Nanobody designs against an ArsR family transcriptional regulator

The binder covers a patch of an ArsR family transcriptional regulator from Pseudomonadota, where a partly hydrophobic loop ending in an arginine lies beside a helix carrying a phenylalanine, an aspartate and a lysine. All structures and binding changes here are computed, and none has been measured at the bench.

Target: MQTEPQLQEVLHALANRHRLMIIRWLADPKAHFPIQRDGDLTEDGVCVSFITDKTGLSQPTVTTHMQVLAKAGLVIPTRIKNWVYYRLNDAVAEQFLGELGALLRRS

Starting nanobody: QVQLVESGGGLVQPGGSLRLSCAASGSISNIKYEGWYRQAPGEQRESVASMYSDGETAYADSVKGRFTISRDNAKNTVALQMNSLKPEDTAVYYCHALISSRGIPNNYWGQGTQVTVSS

In silico complex, binder last:
């Protein structure tokens, strides 16, 4: 069985209740966030200010969480004007699900 | 705590208008944002109109020019004026607010009001 550094990095990134909730929101951003003045919720992602408001954490703390998720490749940052927007990286999410599934199946 | 109650839904012909109202009651202190979402059967819920704490508004492309969100601070109500309604606007509409109380954010949702646009 191959446990790649990417798989371990993703598992570490998800091992936090705030980061799990953020990922849940980013998987369906139109259902969880208001319409943004700049940036499309799906194409560009969710503004860090909305993530901050929804978590109730400080913006530096949210930025740290987003950096952990981005380092694992789970989220993609996009800068528009003075703000950073985050969207789920579908390719990494699909690869992670495939690798985790292969790990856990006993065929 | 805060309670949101929608009203104004109903059946309307294509091209018609409806005005949804969302009355907020309770201890309302720091509204981060508020707005209207909709969900048609078998579809994802989507935001259609938003109002930010600075009073600016934003709309989904599918409703721009037809829908207008407004707030009456004296009545603690948020309204959605829906003009030129189309069958594709048929959905349950939900009022939403993110309100911070003593630094703790809480999401408040109304129960939903049905809007049916039928030819």
């Amino acid at each position: 069985m191959q446990t790649e550094p990417q798989l371990q990095e993703v598992l570490h990134a998800l091992a936090n209740r705030h980061r799990l909730m953020i990922i849940r929101w980013l998987a369906d951003p139109k259902a969880h966030f208001p319409i943004q003045r700049d940036g499309d919720l799906t194409e560009d992602g969710v503004c860090v200010s909305f993530i901050t408001d929804k978590t109730g954490l400080s913006q530096p703390t949210v930025t740290t969480h987003m950096q952990v998720l981005a380092k694992a490749g789970l989220v993609i940052p996009t800068r528009i004007k003075n703000w950073v927007y985050y969207r789920l990286n579908d390719a990494v999410a699909e690869q992670f699900l495939g690798e985790l599934g292969a790990l856990l199946r006993r065929s | 705590q805060v309670q949101l109650v929608e009203s104004g839904g109903g059946l309307v012909q294509p091209g018609g208008s409806l005005r949804l109202s969302c009355a907020a009651s309770g201890s309302i202190s720091n509204i981060k944002y508020e707005g209207w979402y909709r969900q048609a059967p078998g579809e994802q819920r989507e935001s259609v109109a938003s109002m930010y704490s600075d009073g600016e508004t934003a709309y989904a492309d599918s409703v721009k020019g037809r829908f207008t969100i407004s707030r009456d601070n004296a009545k603690n109500t948020v309204a959605l004026q829906m003009n030129s309604l189309k069958p594709e606007d048929t959905a349950v509409y939900y009022c939403h607010a993110l309100i911070s109380s003593r630094g703790i954010p809480n999401n408040y949702w109304g129960q939903g009001t049905q809007v049916t646009v039928s030819s």

Numbering is sequential along each chain and follows no antibody scheme. The nanobody's framework meets target K30 to I35, and its CDR2 lies along P34 to R37. CDR1 touches target P34 and F50, while CDR3 reaches D53, K54 and G56. Substitutions are always in the binder, and each design is built on and compared with the baseline, the best design so far.

Design 1. Y33D, Y52W and L98Y are strongly disfavored by the calculation. In the baseline, Y33 rests on target P34 and F50, Y52 hydrogen-bonds to the loop backbone, and L98 touches target D53. The variant has no reliable pose, but placing a charge against a hydrophobic patch is a plausible cost.

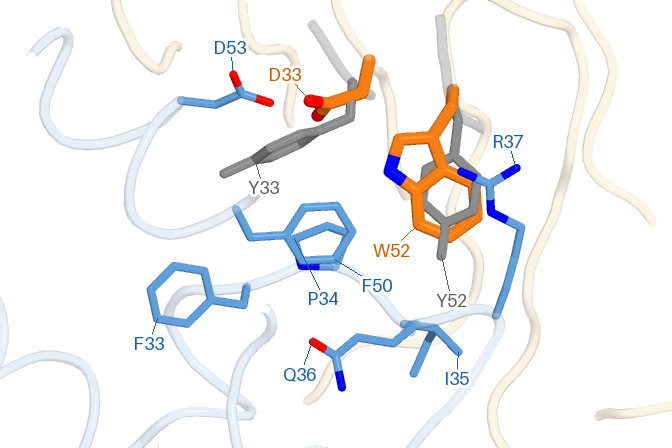
Y52W and Y33D, overlaid on the earlier pose near target P34, R37 and F50, with old side chains gray, new ones orange and target residues blue. Only one of the repeated predictions is pictured each time, with dashes for its possible hydrogen bonds; the text counts only contacts that most of the models share.

Design 2. With D54N, E56G and P105G, predicted binding is much weaker. Binder D54 and E56 both form salt bridges with target R37, and P105 lies against target G56. Removing both charges and a rigid proline could each matter, though the new pose is too uncertain to tell.

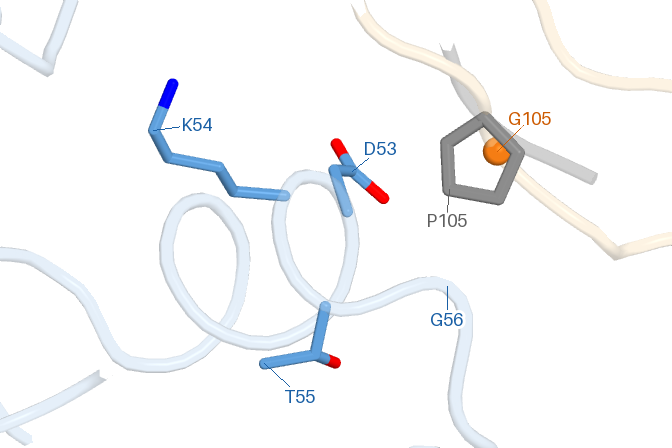
P105G beside target D53, K54, T55 and G56.

Design 3. Y33F, D54S and Y59E are predicted to diminish binding sharply. Position 33 keeps its ring but loses its hydroxyl, serine cannot continue the salt bridge to target R37, and position 59, which only grazes target I35, becomes acidic. No dependable pose emerges to separate these effects.

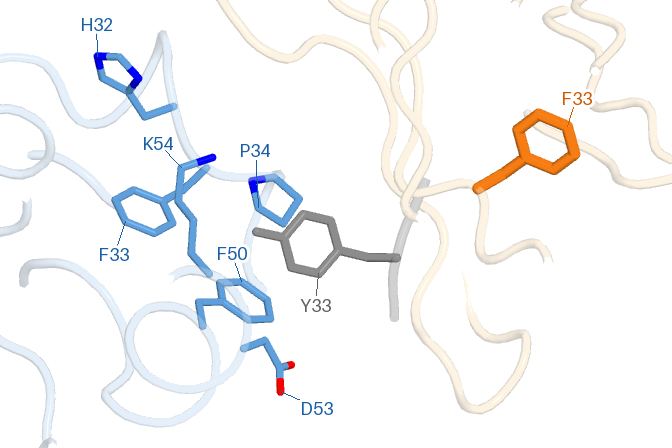
Y33F, overlaid on the earlier pose near target P34, F50 and D53.

Design 4. For K32E, Y33F and P105D, the predicted effect is strongly negative. The binder cannot be placed reliably. K32 lies near target D53 and P105 meets the end of the same helix, so the new acids may be repelled by that aspartate.

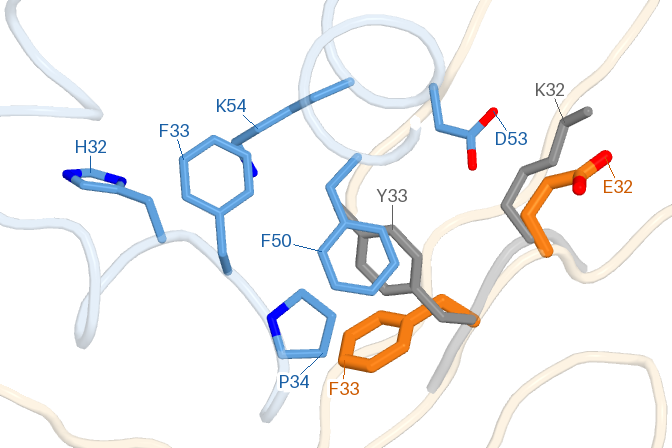
Y33F and K32E, overlaid on the earlier pose near target F50, D53 and K54.

Design 5. Y33A, S50H and L98F are predicted to be highly damaging. Alanine removes the ring covering target P34 and F50, while larger side chains arrive beside target I35 and D53. Lost packing or crowding could be responsible, but the pose is unresolved.

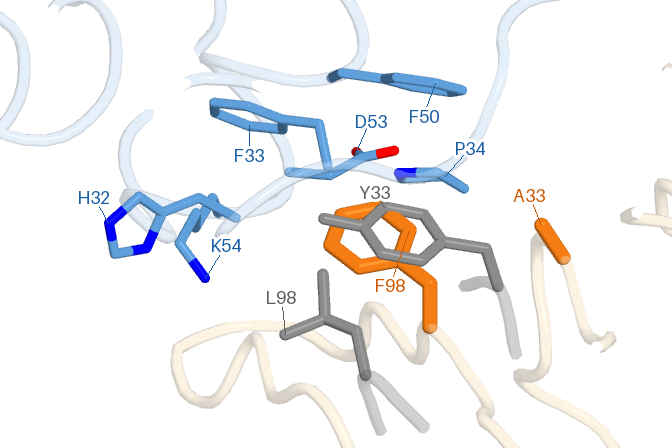
L98F and Y33A near target P34, F50 and D53.

Design 6. Y52W, D54E and E56D weaken predicted binding. All three baseline residues engage target R37. The charges survive, so the reach of the acids or the bulk of tryptophan may matter, although no trustworthy pose confirms either.

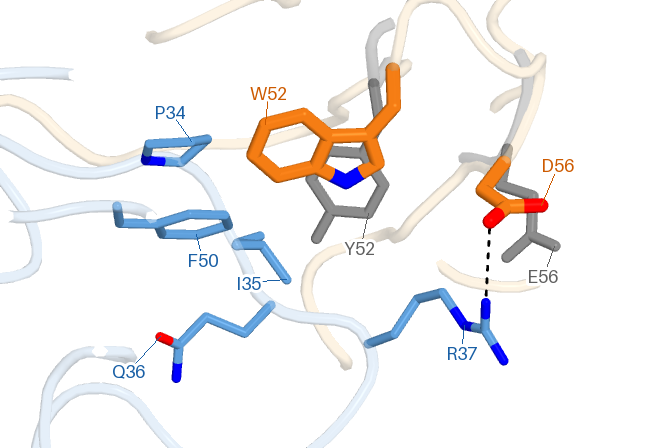
Y52W and E56D near target I35, R37 and F50.

Design 7. L98M and I104T are favored by the calculation. M98 touches target D53 as leucine did, and position 104 has no steady contact before or after. Binder Y33 and P105 now also lie against D53, with Y33 hydrogen-bonding to it, while N107 loses its bond to target K54 and S50 leaves target P34. Flexible methionine may let its neighbors settle around the aspartate, but its effect is not isolated. Both substitutions enter the baseline.

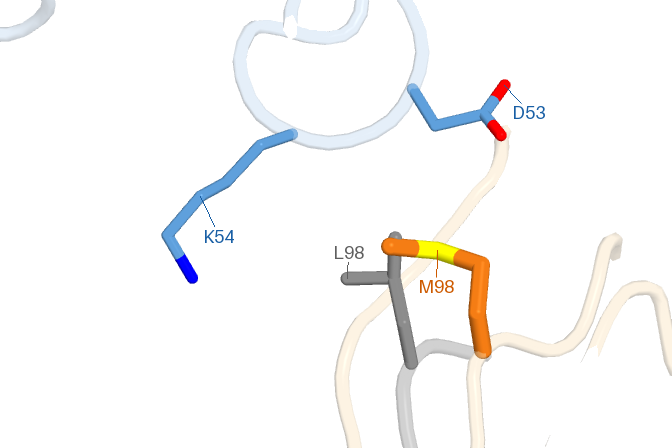
L98M beside target D53 and K54.

Design 8. Predicted binding is weaker with S50F, A58L and Y59N. The new phenylalanine covers target P34 and I35 but lacks serine's backbone hydrogen bond. L58 extends from target I35 to Q36 and R37, and N59 remains peripheral. Binder Y33 loses target D53 and S47 loses its packing against I35, suggesting that the added bulk displaces other contacts.

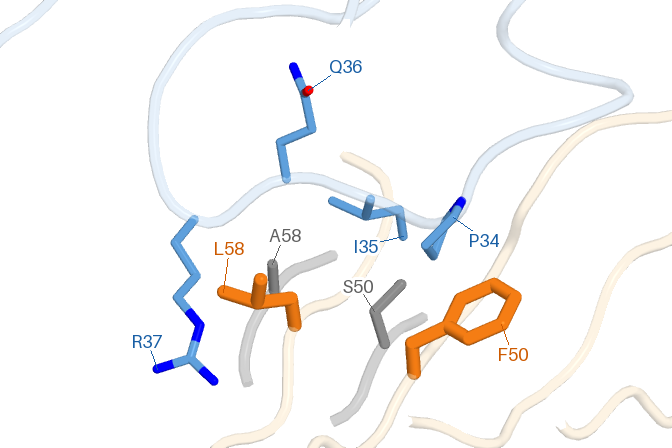
A58L and S50F along target P34, I35, Q36 and R37.

Design 9. K32R, Y33V and S50V have a large negative predicted effect. R32 keeps the salt bridge that K32 now makes with target D53 and adds contacts with target S49 and F50. V33 still touches target P34 and F50 but loses D53. V50 gains P34 and gives up the hydrogen bond to target I35, while framework bonds rearrange. Arginine's extra contacts apparently fail to offset these losses.

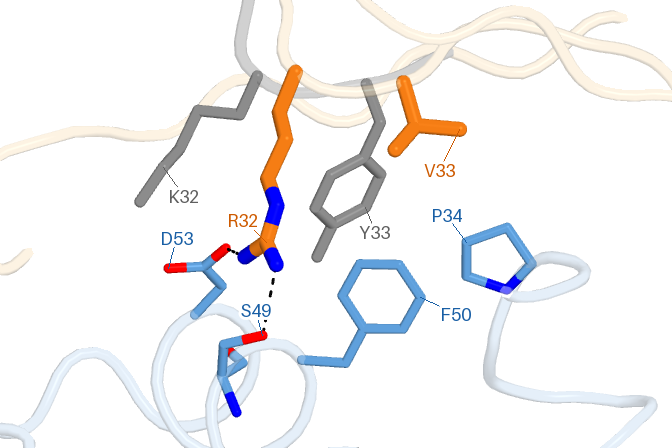
Y33V and K32R near target P34, S49, F50 and D53.

Design 10. The calculation strongly disfavors Y52E, D54S and P105L. They remove a ring lying against target R37 and F50, an acid paired with R37, and the proline against target D53 and G56. Glutamate could in principle pair with R37, but no convincing pose is found.

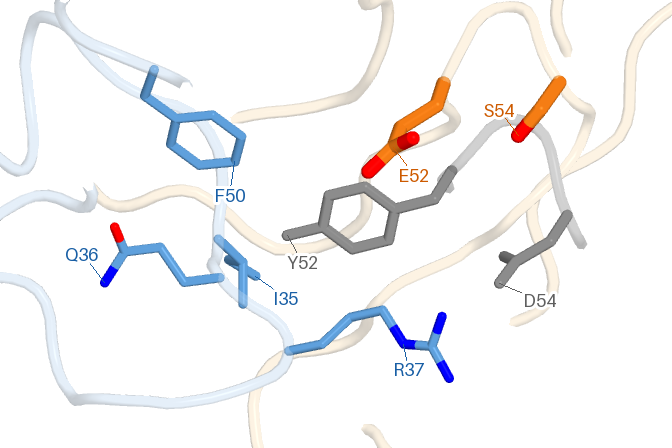
Y52E and D54S near target I35, R37 and F50.

Design 11. Y33V, S50I and A58L make predicted binding much weaker. Valine cannot supply tyrosine's hydrogen bond to target D53, and both residues flanking target I35 grow. Crowding is possible, though the uncertain pose leaves it a guess.

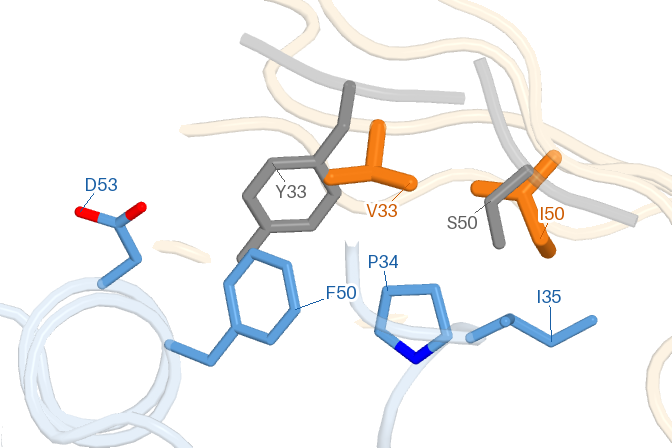
Y33V and S50I near target P34, I35, F50 and D53.

Design 12. Y52F, S101R and P105H are predicted to diminish binding greatly. F52 stays against target R37 and F50 but loses the hydrogen bond to I35. H105 keeps target D53 and loses G56, while position 101 remains out of steady contact. Binder Y33 also loses its bond to D53. These modest shifts do not clearly explain so large a drop.

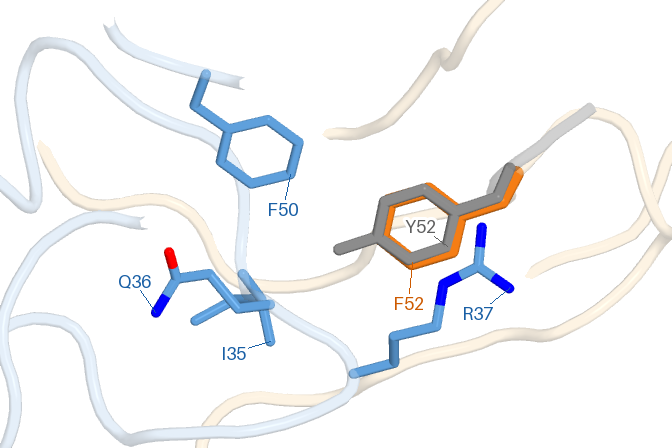
Y52F near target I35, Q36, R37 and F50.

Design 13. The predicted effect of A58W, Y59W and M98N is severely negative. Large rings arrive by target I35, where alanine had fitted, and a shorter polar residue replaces the methionine against target D53. Either could disturb the fit, and the binder finds no reliable placement.

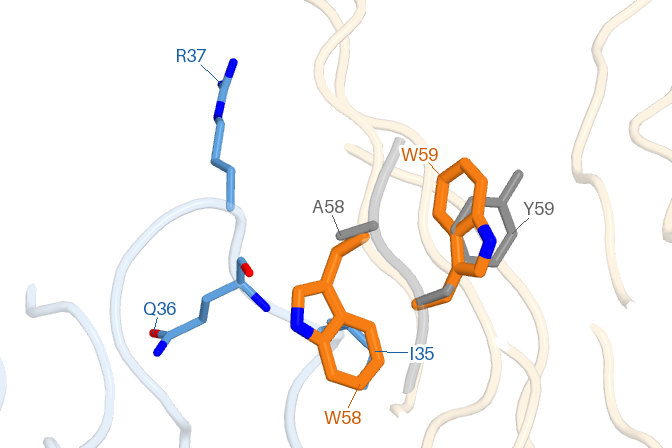
A58W and Y59W, overlaid on the earlier pose near target I35, Q36 and R37.

Design 14. S50L, Y52W and E56D are disfavored by the calculation. L50 moves from target I35 to P34, and W52 trades target F50 for Q36 while retaining R37. Neither keeps its hydrogen bond to I35, although binder S47 gains one. D56 preserves the salt bridge to R37 but loses glutamate's packing. Binder Y33 leaves P34 and Y37 shifts from target F33 to P34, suggesting a less suitable seating on the loop.

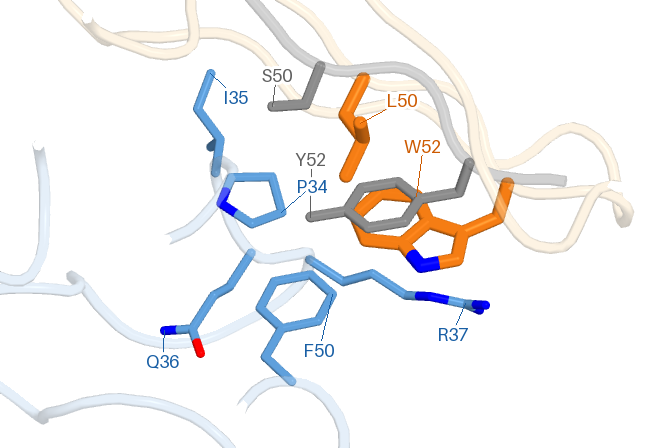
Y52W and S50L near target P34, I35, R37 and F50.

Design 15. S50L, Y52N and R102G are predicted to boost binding. L50 now lies against target P34 and F50, while N52 gives up tyrosine's contacts and position 102 remains out of steady contact. Binder S47 takes over hydrogen bonding to target I35, Y37 gains P34 and A58 gains Q36, although Y33 loses target D53 and K32 loses its salt bridge. Since design 14 also carries S50L, leucine's value seems to depend on context, perhaps on a smaller neighbor at 52. All three substitutions join the baseline.

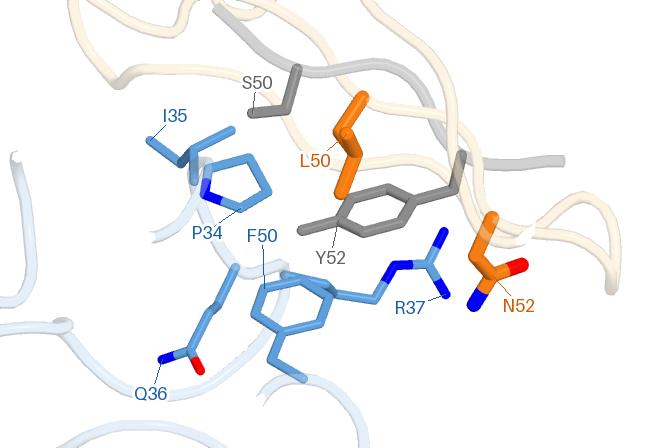
S50L and Y52N near target P34, I35, R37 and F50.

Design 16. With K32H and Y33F, predicted binding falls steeply. K32 touches target D53 and Y33 covers target P34 and F50 in the baseline, but the variant has no dependable pose. Losing the positive charge near D53 may contribute. Y33 has no hydrogen bond here, so contacts do not explain any need for its hydroxyl.

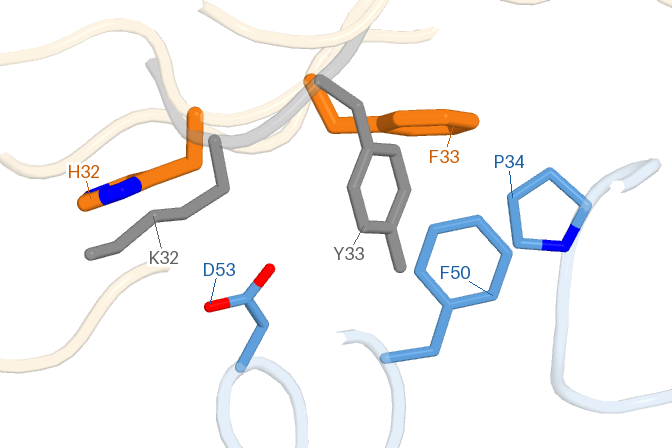
Y33F and K32H, overlaid on the earlier pose near target P34, F50 and D53.

Design 17. Y33W, N52I and N107D are predicted to be advantageous. W33 keeps target P34 and F50 and extends to D53. I52 meets target F50, where asparagine made no steady contact, and binder L50 gains target I35. D107 turns a glancing contact with target K54 into a salt bridge. Broader hydrophobic cover and charge pairing could both contribute, and all three substitutions are kept.

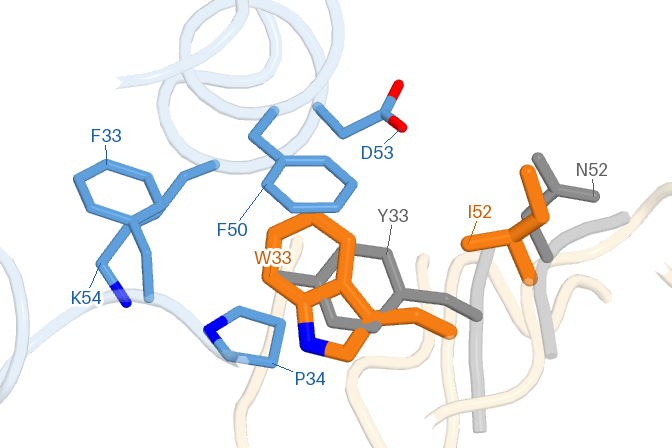
Y33W and N52I near target P34, F50 and D53.

Design 17 is the best overall, with a confidently modelled interface and far stronger predicted binding than the start. It carries Y33W, S50L, Y52I, L98M, R102G, I104T and N107D.

Final nanobody: QVQLVESGGGLVQPGGSLRLSCAASGSISNIKWEGWYRQAPGEQRESVALMISDGETAYADSVKGRFTISRDNAKNTVALQMNSLKPEDTAVYYCHAMISSGGTPNDYWGQGTQVTVSS

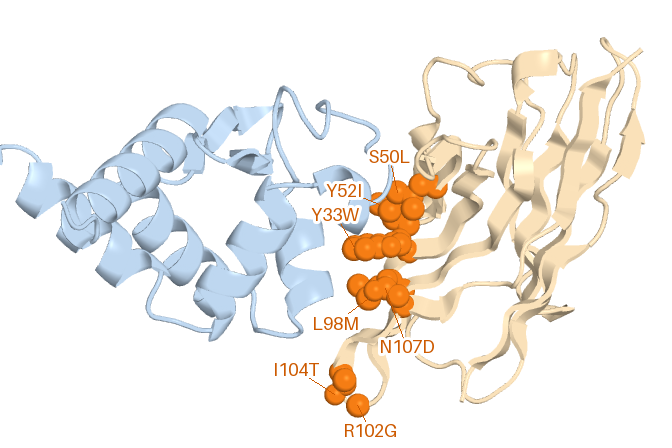
The final complex, with the target pale blue, the binder pale orange and side chains that differ from the start shown as orange spheres.

The predictions favor hydrophobic cover over target P34, I35 and F50: a large aromatic at binder position 33, with tryptophan in the best design, and medium aliphatic residues at 50 and 52. Framework Y37 and S47 support this core, with S47 hydrogen-bonding to the loop backbone. At the edges, the predictions favor acids facing the target's basic residues, E56 for R37 and D107 for K54. Lysine at 32 and methionine at 98 sit against target D53, and proline at 105 meets target K54 and G56.

The calculation disfavors designs that put smaller residues, including phenylalanine, at 33, tryptophan at 52, bulk at 58 or acids near target D53, as well as those replacing binder D54, E56 or P105. Every substitution is tested in combination, so these preferences remain inferences about individual positions.